The target is FlbT, a flagellum biosynthesis repressor protein from Alphaproteobacteria. The site combines a hydrophobic patch, spread over helix and strand, with charged neighbours. The binder is a nanobody, numbered sequentially along its chain.

Target sequence: MALKLSLKPGEKFVVNGAVIANGDRRSSLVIQNKVSILREKDIMRQEDVNTPARRIYFPIMLCYLDPDSRAKYIEEFMTRMTEFMSVVEDPEAKARCIEISADVMNSNYYRALMTCKKLFDYEKKRLEYVP

Starting nanobody: QVQLVESGGGLVQPGGSLRLSCAASGFTDSFFVAGWFRQDPGKEREFVAALNVINNKAAYADSVKGRFTISRDNAKNTLYLQMNNPKPEDTAVYYCARSDWFFISGDPSEYDYWGQGTQVTVSS

Nothing here was measured in a lab: structures and outcomes alike are computed. Each mutant is made from, and compared with, the template, meaning the best design so far. Edited residues are always the binder's.

## Mutant 1

Q: Consider Asp100Pro/Phe103Leu/Tyr113Arg, in CDR3. Does it raise, lower, or preserve predicted binding?

A: It lowers it sharply, and no reliable pose emerges. In the template, Asp100 forms a salt bridge with target Arg45, Tyr113 grazes that arginine, and Phe103 rests on target Val14, Val19 and Leu65. Lost charge pairing or reduced hydrophobic bulk could matter, but the edits cannot be separated.

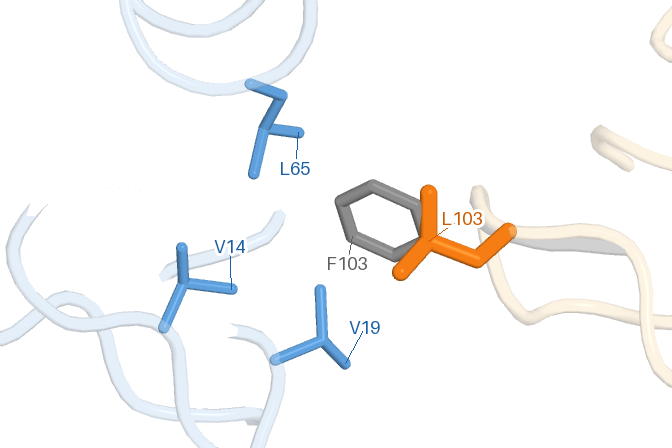
Phe103Leu, overlaid on the template's pose, near target Val14, Val19 and Leu65, with the old side chain gray, the new orange and the target blue. Here and below, any dashes link polar atoms that lie close in one sampled model; the description keeps to bonds found in a majority of the models.

## Mutant 2

Q: Is Phe102Val, in CDR3, likely to make the binder stickier?

A: No, likely far less sticky. Phe102 lies against target Leu62, Leu65 and Asp66, whereas the valine mutant has no dependable placement. A short, branched side chain may not stand in for the ring in this pose.

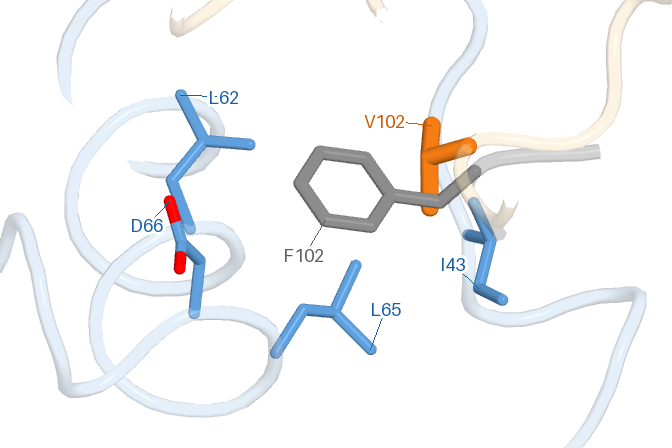
Phe102Val, overlaid on the template's pose, near target Leu62, Leu65 and Asp66.

## Mutant 3

Q: What does Phe102Met do to the predicted strength of the complex?

A: It weakens it greatly, again leaving the pose uncertain. Methionine is longer than valine and still hydrophobic, so greasiness alone seems insufficient beside the target's leucines. Shape probably matters too.

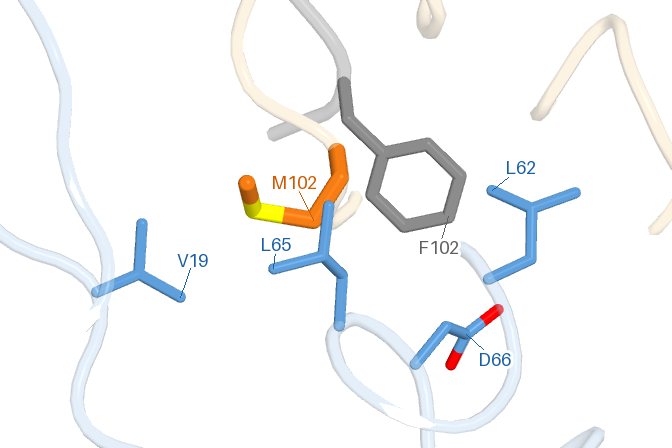
Phe102Met near target Val19, Leu62, Leu65 and Asp66.

## Mutant 4

Q: How would binding shift with Phe31Tyr, in CDR1?

A: It would probably strengthen, and this mutant becomes the template. Either ring only brushes target Gln46, while binder Phe32 gains a contact with target Arg45. A hydroxyl may suit these polar surroundings, but the contacts offer no clear explanation.

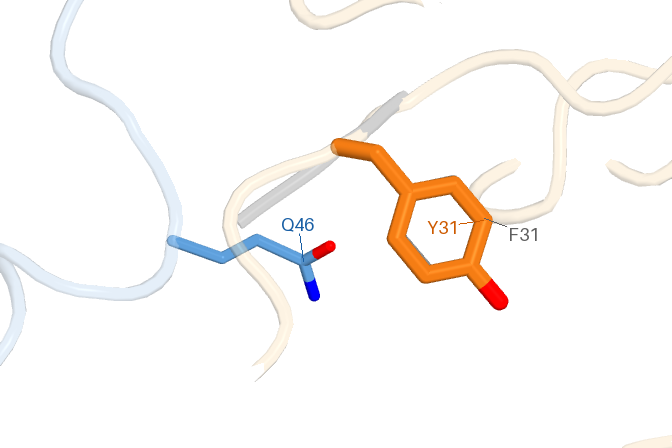
Phe31Tyr beside target Gln46.

## Mutant 5

Q: Is Phe32Pro/Trp101Phe/Phe102Pro, spanning CDR1 and CDR3, predicted to bind more strongly or more weakly than the template?

A: More strongly, and all three edits carry forward. The pose shifts. Position 32 trades target Arg45 and Phe58 for Gln46. Position 101 keeps target Ile43 but exchanges Lys12 and Glu40 for Val19 and Arg45. Position 102 leaves target Leu62, Leu65 and Asp66 for Phe58.

Elsewhere, binder Tyr31 gains a hydrogen bond to target Glu47, binder Ile54 meets target Phe58, and binder Asp100 bonds backbone to backbone with target Gln46. Smaller residues and stiffer loops may permit a new fit, which could explain why Phe102 is now dispensable. No single edit can take the credit.

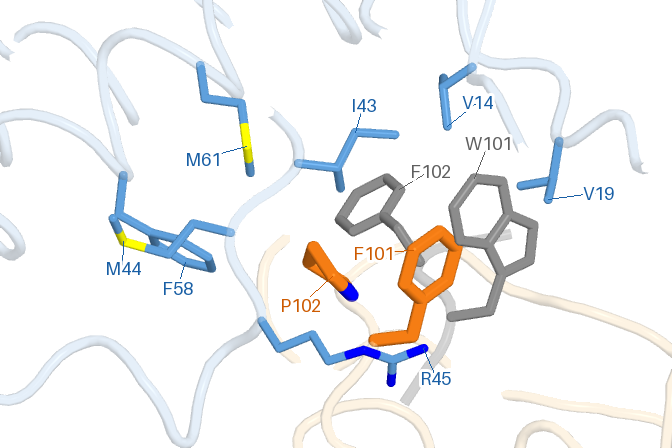
Trp101Phe/Phe102Pro near target Val19, Ile43, Arg45 and Phe58.

## Mutant 6

Q: Consider Tyr31Arg/Lys57Arg/Asp100Gln, touching all three CDRs. Does predicted binding rise, fall, or hold?

A: It falls steeply, with no trustworthy pose. The edits replace Tyr31, which bonds to target Glu47, Lys57, which pairs with target Asp66 and Asp68, and Asp100, which pairs with target Arg45. Adding positive charge near acidic residues evidently guarantees nothing, though the culprit is unknown.

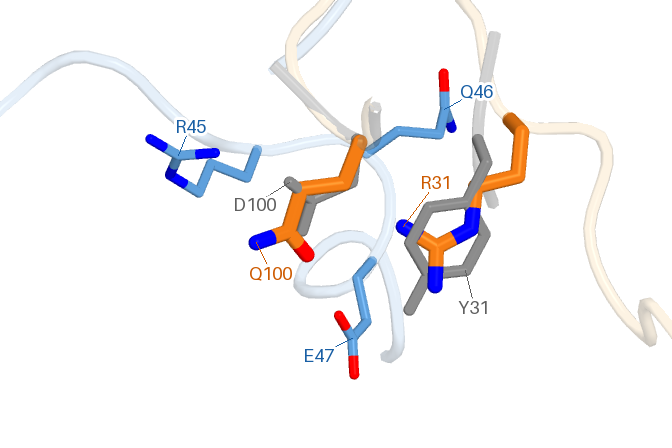
Asp100Gln/Tyr31Arg, overlaid on the template's pose, near target Arg45, Gln46 and Glu47.

## Mutant 7

Q: Is Asn55Arg, in CDR2, likely to make the binder stickier?

A: No, likely less sticky. Asparagine's hydrogen bond to target Asp66 gives way to a salt bridge and packing, and binder Phe101 and Glu110 gain contacts with target Val14 and Lys12, respectively. These gains do not explain the decline. Perhaps a second positive charge adds little where binder Lys57 already pairs with Asp66.

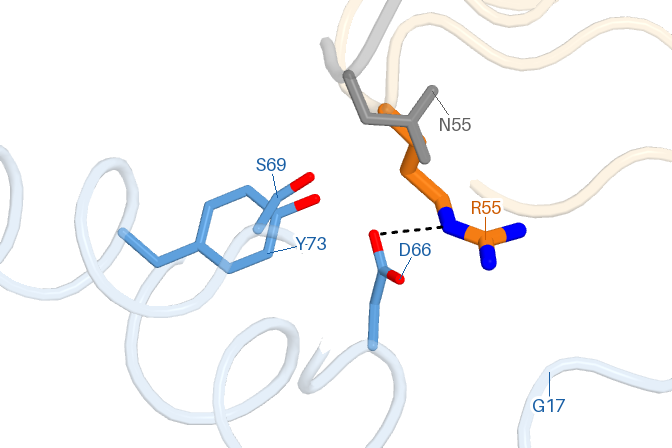
Asn55Arg near target Asp66, Ser69 and Tyr73.

## Mutant 8

Q: What does Pro32Asn, in CDR1, do to the modelled complex?

A: It weakens it severely, and the binder cannot be placed with confidence. Pro32 sits against target Gln46. Asparagine could in principle bond with glutamine, but it lacks the ring that restrains the backbone and may hold this loop in shape.

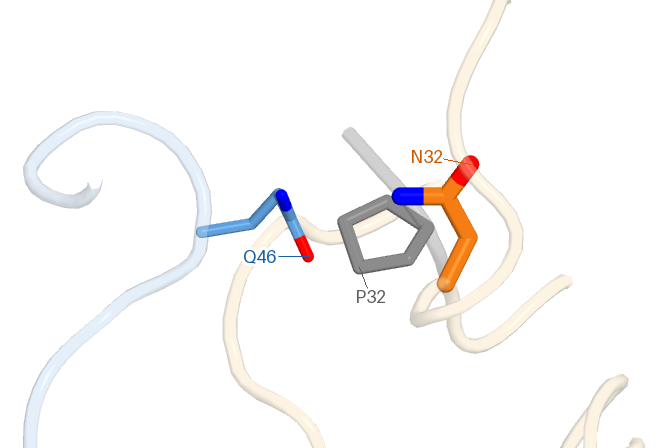
Pro32Asn beside target Gln46.

## Mutant 9

Q: How would binding shift with Tyr31His/Phe101Trp/Pro102Ile, in CDR1 and CDR3?

A: It would likely weaken a great deal, and no convincing pose appears. In the template, Tyr31 bonds to target Glu47, Phe101 touches target Val19, Ile43 and Arg45, and Pro102 meets target Phe58. Tryptophan was accommodated in the starting pose, so it may depend on its neighbours, but the other edits could equally be responsible.

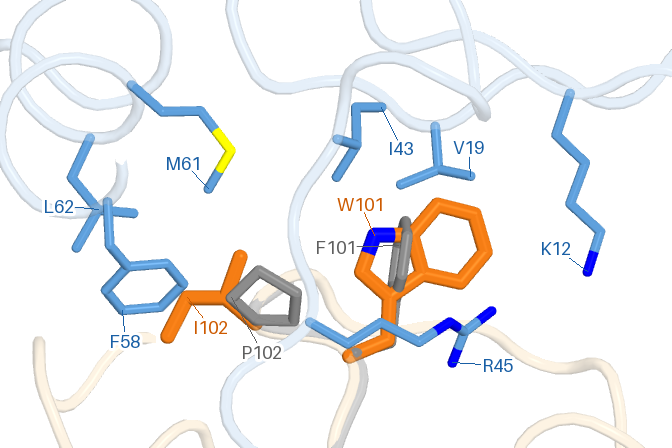
Phe101Trp/Pro102Ile near target Val19, Ile43, Arg45 and Phe58.

## Mutant 10

Q: Which better describes Ser30Tyr/Pro32Asn/Ile54Tyr, in CDR1 and CDR2: a stronger predicted binder, or a weaker one?

A: A much weaker one. Position 30 loses target Glu47, and Asn32 hardly reaches target Gln46. Tyr54 adds contacts with target Lys72 and keeps Tyr73, but gives up Phe58. Binder Tyr31 swaps its bond to target Glu47 for contacts with Gln46, Phe58 and Leu62, while binder Asp100 loses target Arg45. Pro32Asn was very damaging alone, so the tyrosines cannot be judged.

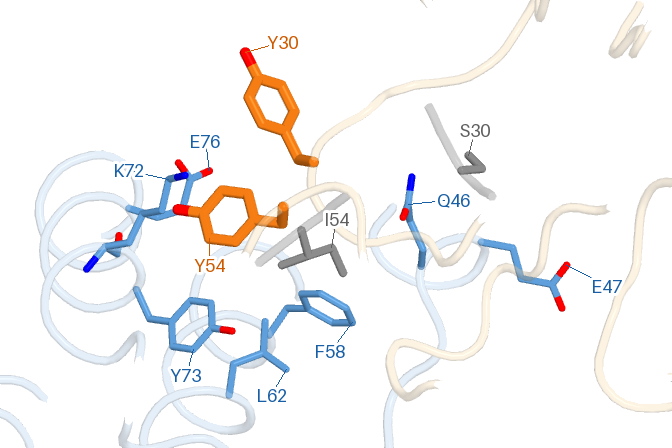
Ile54Tyr/Ser30Tyr near target Glu47, Phe58, Lys72 and Tyr73.

## Mutant 11

Q: Consider Asp29Tyr, in CDR1. Does it raise, lower, or preserve predicted binding?

A: It lowers it. Aspartate only skims target Gln46, whereas tyrosine lies against both Gln46 and Glu47. However, binder Ser30 loses its contact with Glu47, suggesting that the ring displaces its neighbour.

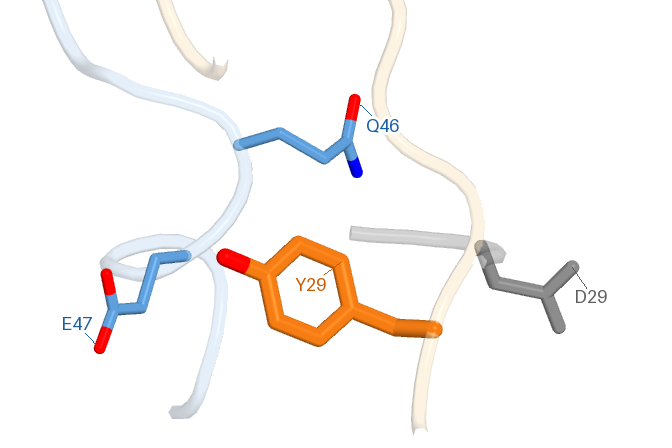
Asp29Tyr near target Gln46 and Glu47.

## Mutant 12

Q: Is Asp100Ser, in CDR3, likely to make the binder stickier?

A: Yes, likely stickier, and it joins the template. Aspartate forms a salt bridge with target Arg45 but also lies close to the like-charged Glu47. Serine stays against both, keeps the backbone bond with target Gln46, and adds hydrogen bonds to the backbone of Gln46 and Glu47. Those bonds and the relieved repulsion plausibly outweigh the lost bridge, even though binder Asp112 now sits near target Glu47.

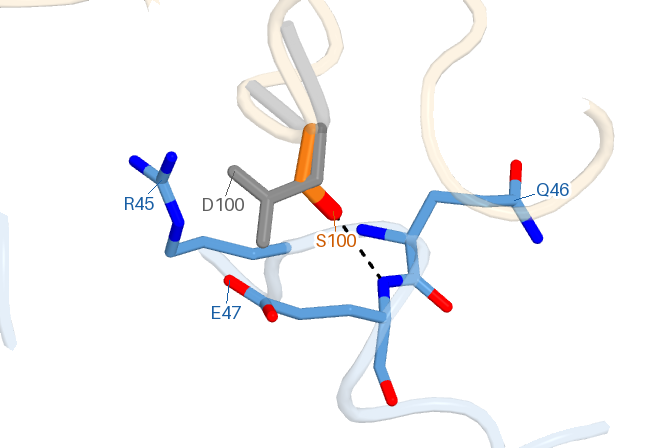
Asp100Ser near target Arg45, Gln46 and Glu47.

## Mutant 13

Q: What does Pro32Gly/Ser100Arg/Phe101Met, in CDR1 and CDR3, do to the predicted strength of the complex?

A: It weakens it drastically, leaving no reliable pose. Glycine removes the proline ring beside target Gln46, arginine replaces the serine bonded to the target's backbone, and methionine replaces the ring on target Val19 and Ile43. Flexibility, crowding or repulsion from target Arg45 could each contribute.

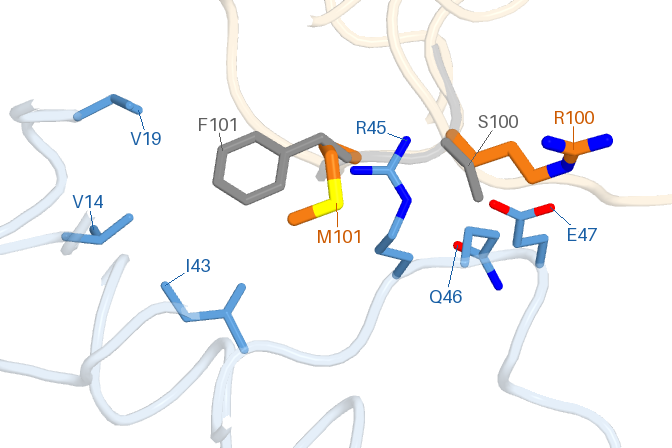
Ser100Arg/Phe101Met, overlaid on the template's pose, near target Val19, Ile43, Arg45 and Glu47.

## Mutant 14

Q: How would binding shift with Ser30Asn, in CDR1?

A: It would probably stay about the same, so the template keeps serine. Both small polar residues rest against target Glu47. Binder Phe103 loses its contact with target Val19, at no evident cost.

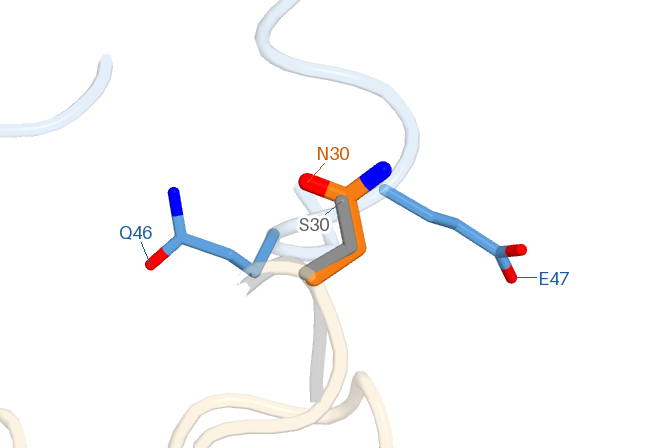
Ser30Asn near target Gln46 and Glu47.

## Mutant 15

Q: Is Phe101Arg, in CDR3, expected to give a stronger binder or a weaker one?

A: A far weaker one, with no dependable pose. Phe101 covers target Val19 and Ile43. A charged group probably suits that hydrophobic surface poorly, especially with target Arg45 nearby.

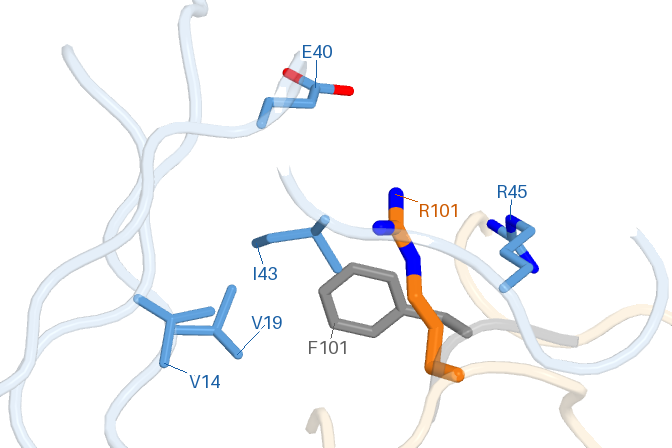
Phe101Arg near target Val19, Ile43 and Arg45.

## Mutant 16

Q: Consider Ser100Ile, in CDR3. Does predicted binding rise, fall, or hold?

A: It falls sharply, and the pose becomes uncertain. Isoleucine lacks the hydroxyl that serine offers to the backbone of target Gln46 and Glu47, and its branched bulk may crowd this polar spot.

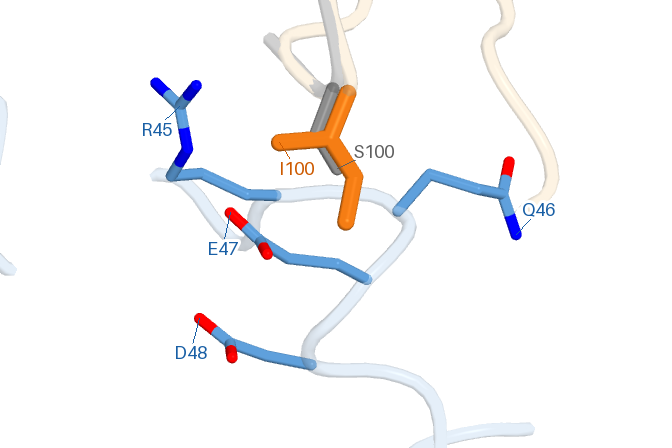
Ser100Ile, overlaid on the template's pose, near target Arg45, Gln46 and Glu47.

## What the target wants

The best design is mutant 12, carrying Phe31Tyr/Phe32Pro/Asp100Ser/Trp101Phe/Phe102Pro. It is predicted to bind far better than the start, with a confidently modelled interface.

Final nanobody: QVQLVESGGGLVQPGGSLRLSCAASGFTDSYPVAGWFRQDPGKEREFVAALNVINNKAAYADSVKGRFTISRDNAKNTLYLQMNNPKPEDTAVYYCARSSFPFISGDPSEYDYWGQGTQVTVSS

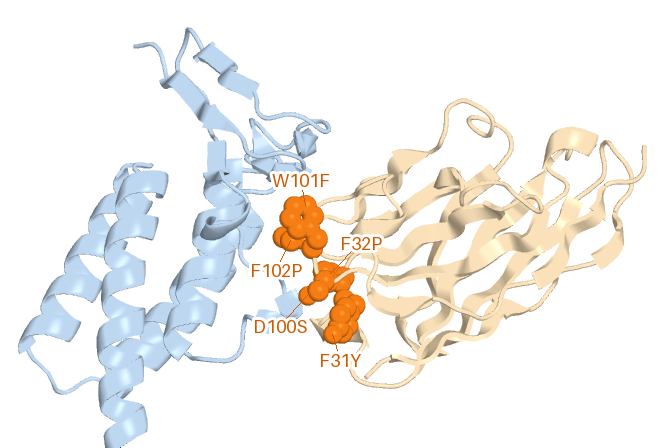
The final complex, with the target pale blue, the binder pale orange and side chains that differ from the start as orange spheres.

The predictions favor a hydrophobic CDR3: Phe101 on target Val19 and Ile43, Pro102 on target Ile43 and Phe58, and Phe103 on target Val14, Val19 and Leu65. Binder Ile54 extends this cover to target Phe58 and Tyr73. Pro32, Phe101 and Pro102 arrived together and are best treated as a set.

Along target Arg45 to Glu47, they favor a small, neutral hydrogen bonder at binder position 100, tyrosine at 31, proline at 32, and serine or asparagine at 30. Around the edge, binder Asn55 bonds to target Asp66, binder Lys57 pairs with target Asp66 and Asp68, binder Glu110 with target Lys12 and Arg45, and binder Asp112 with target Arg45.

They disfavor isoleucine at binder position 100, arginine at 55 or 101, asparagine at 32, tyrosine at 29 and, in the starting pose, valine or methionine at 102. An extra contact or salt bridge need not improve predicted binding here, and a close fit of shape and polarity appears to count for more.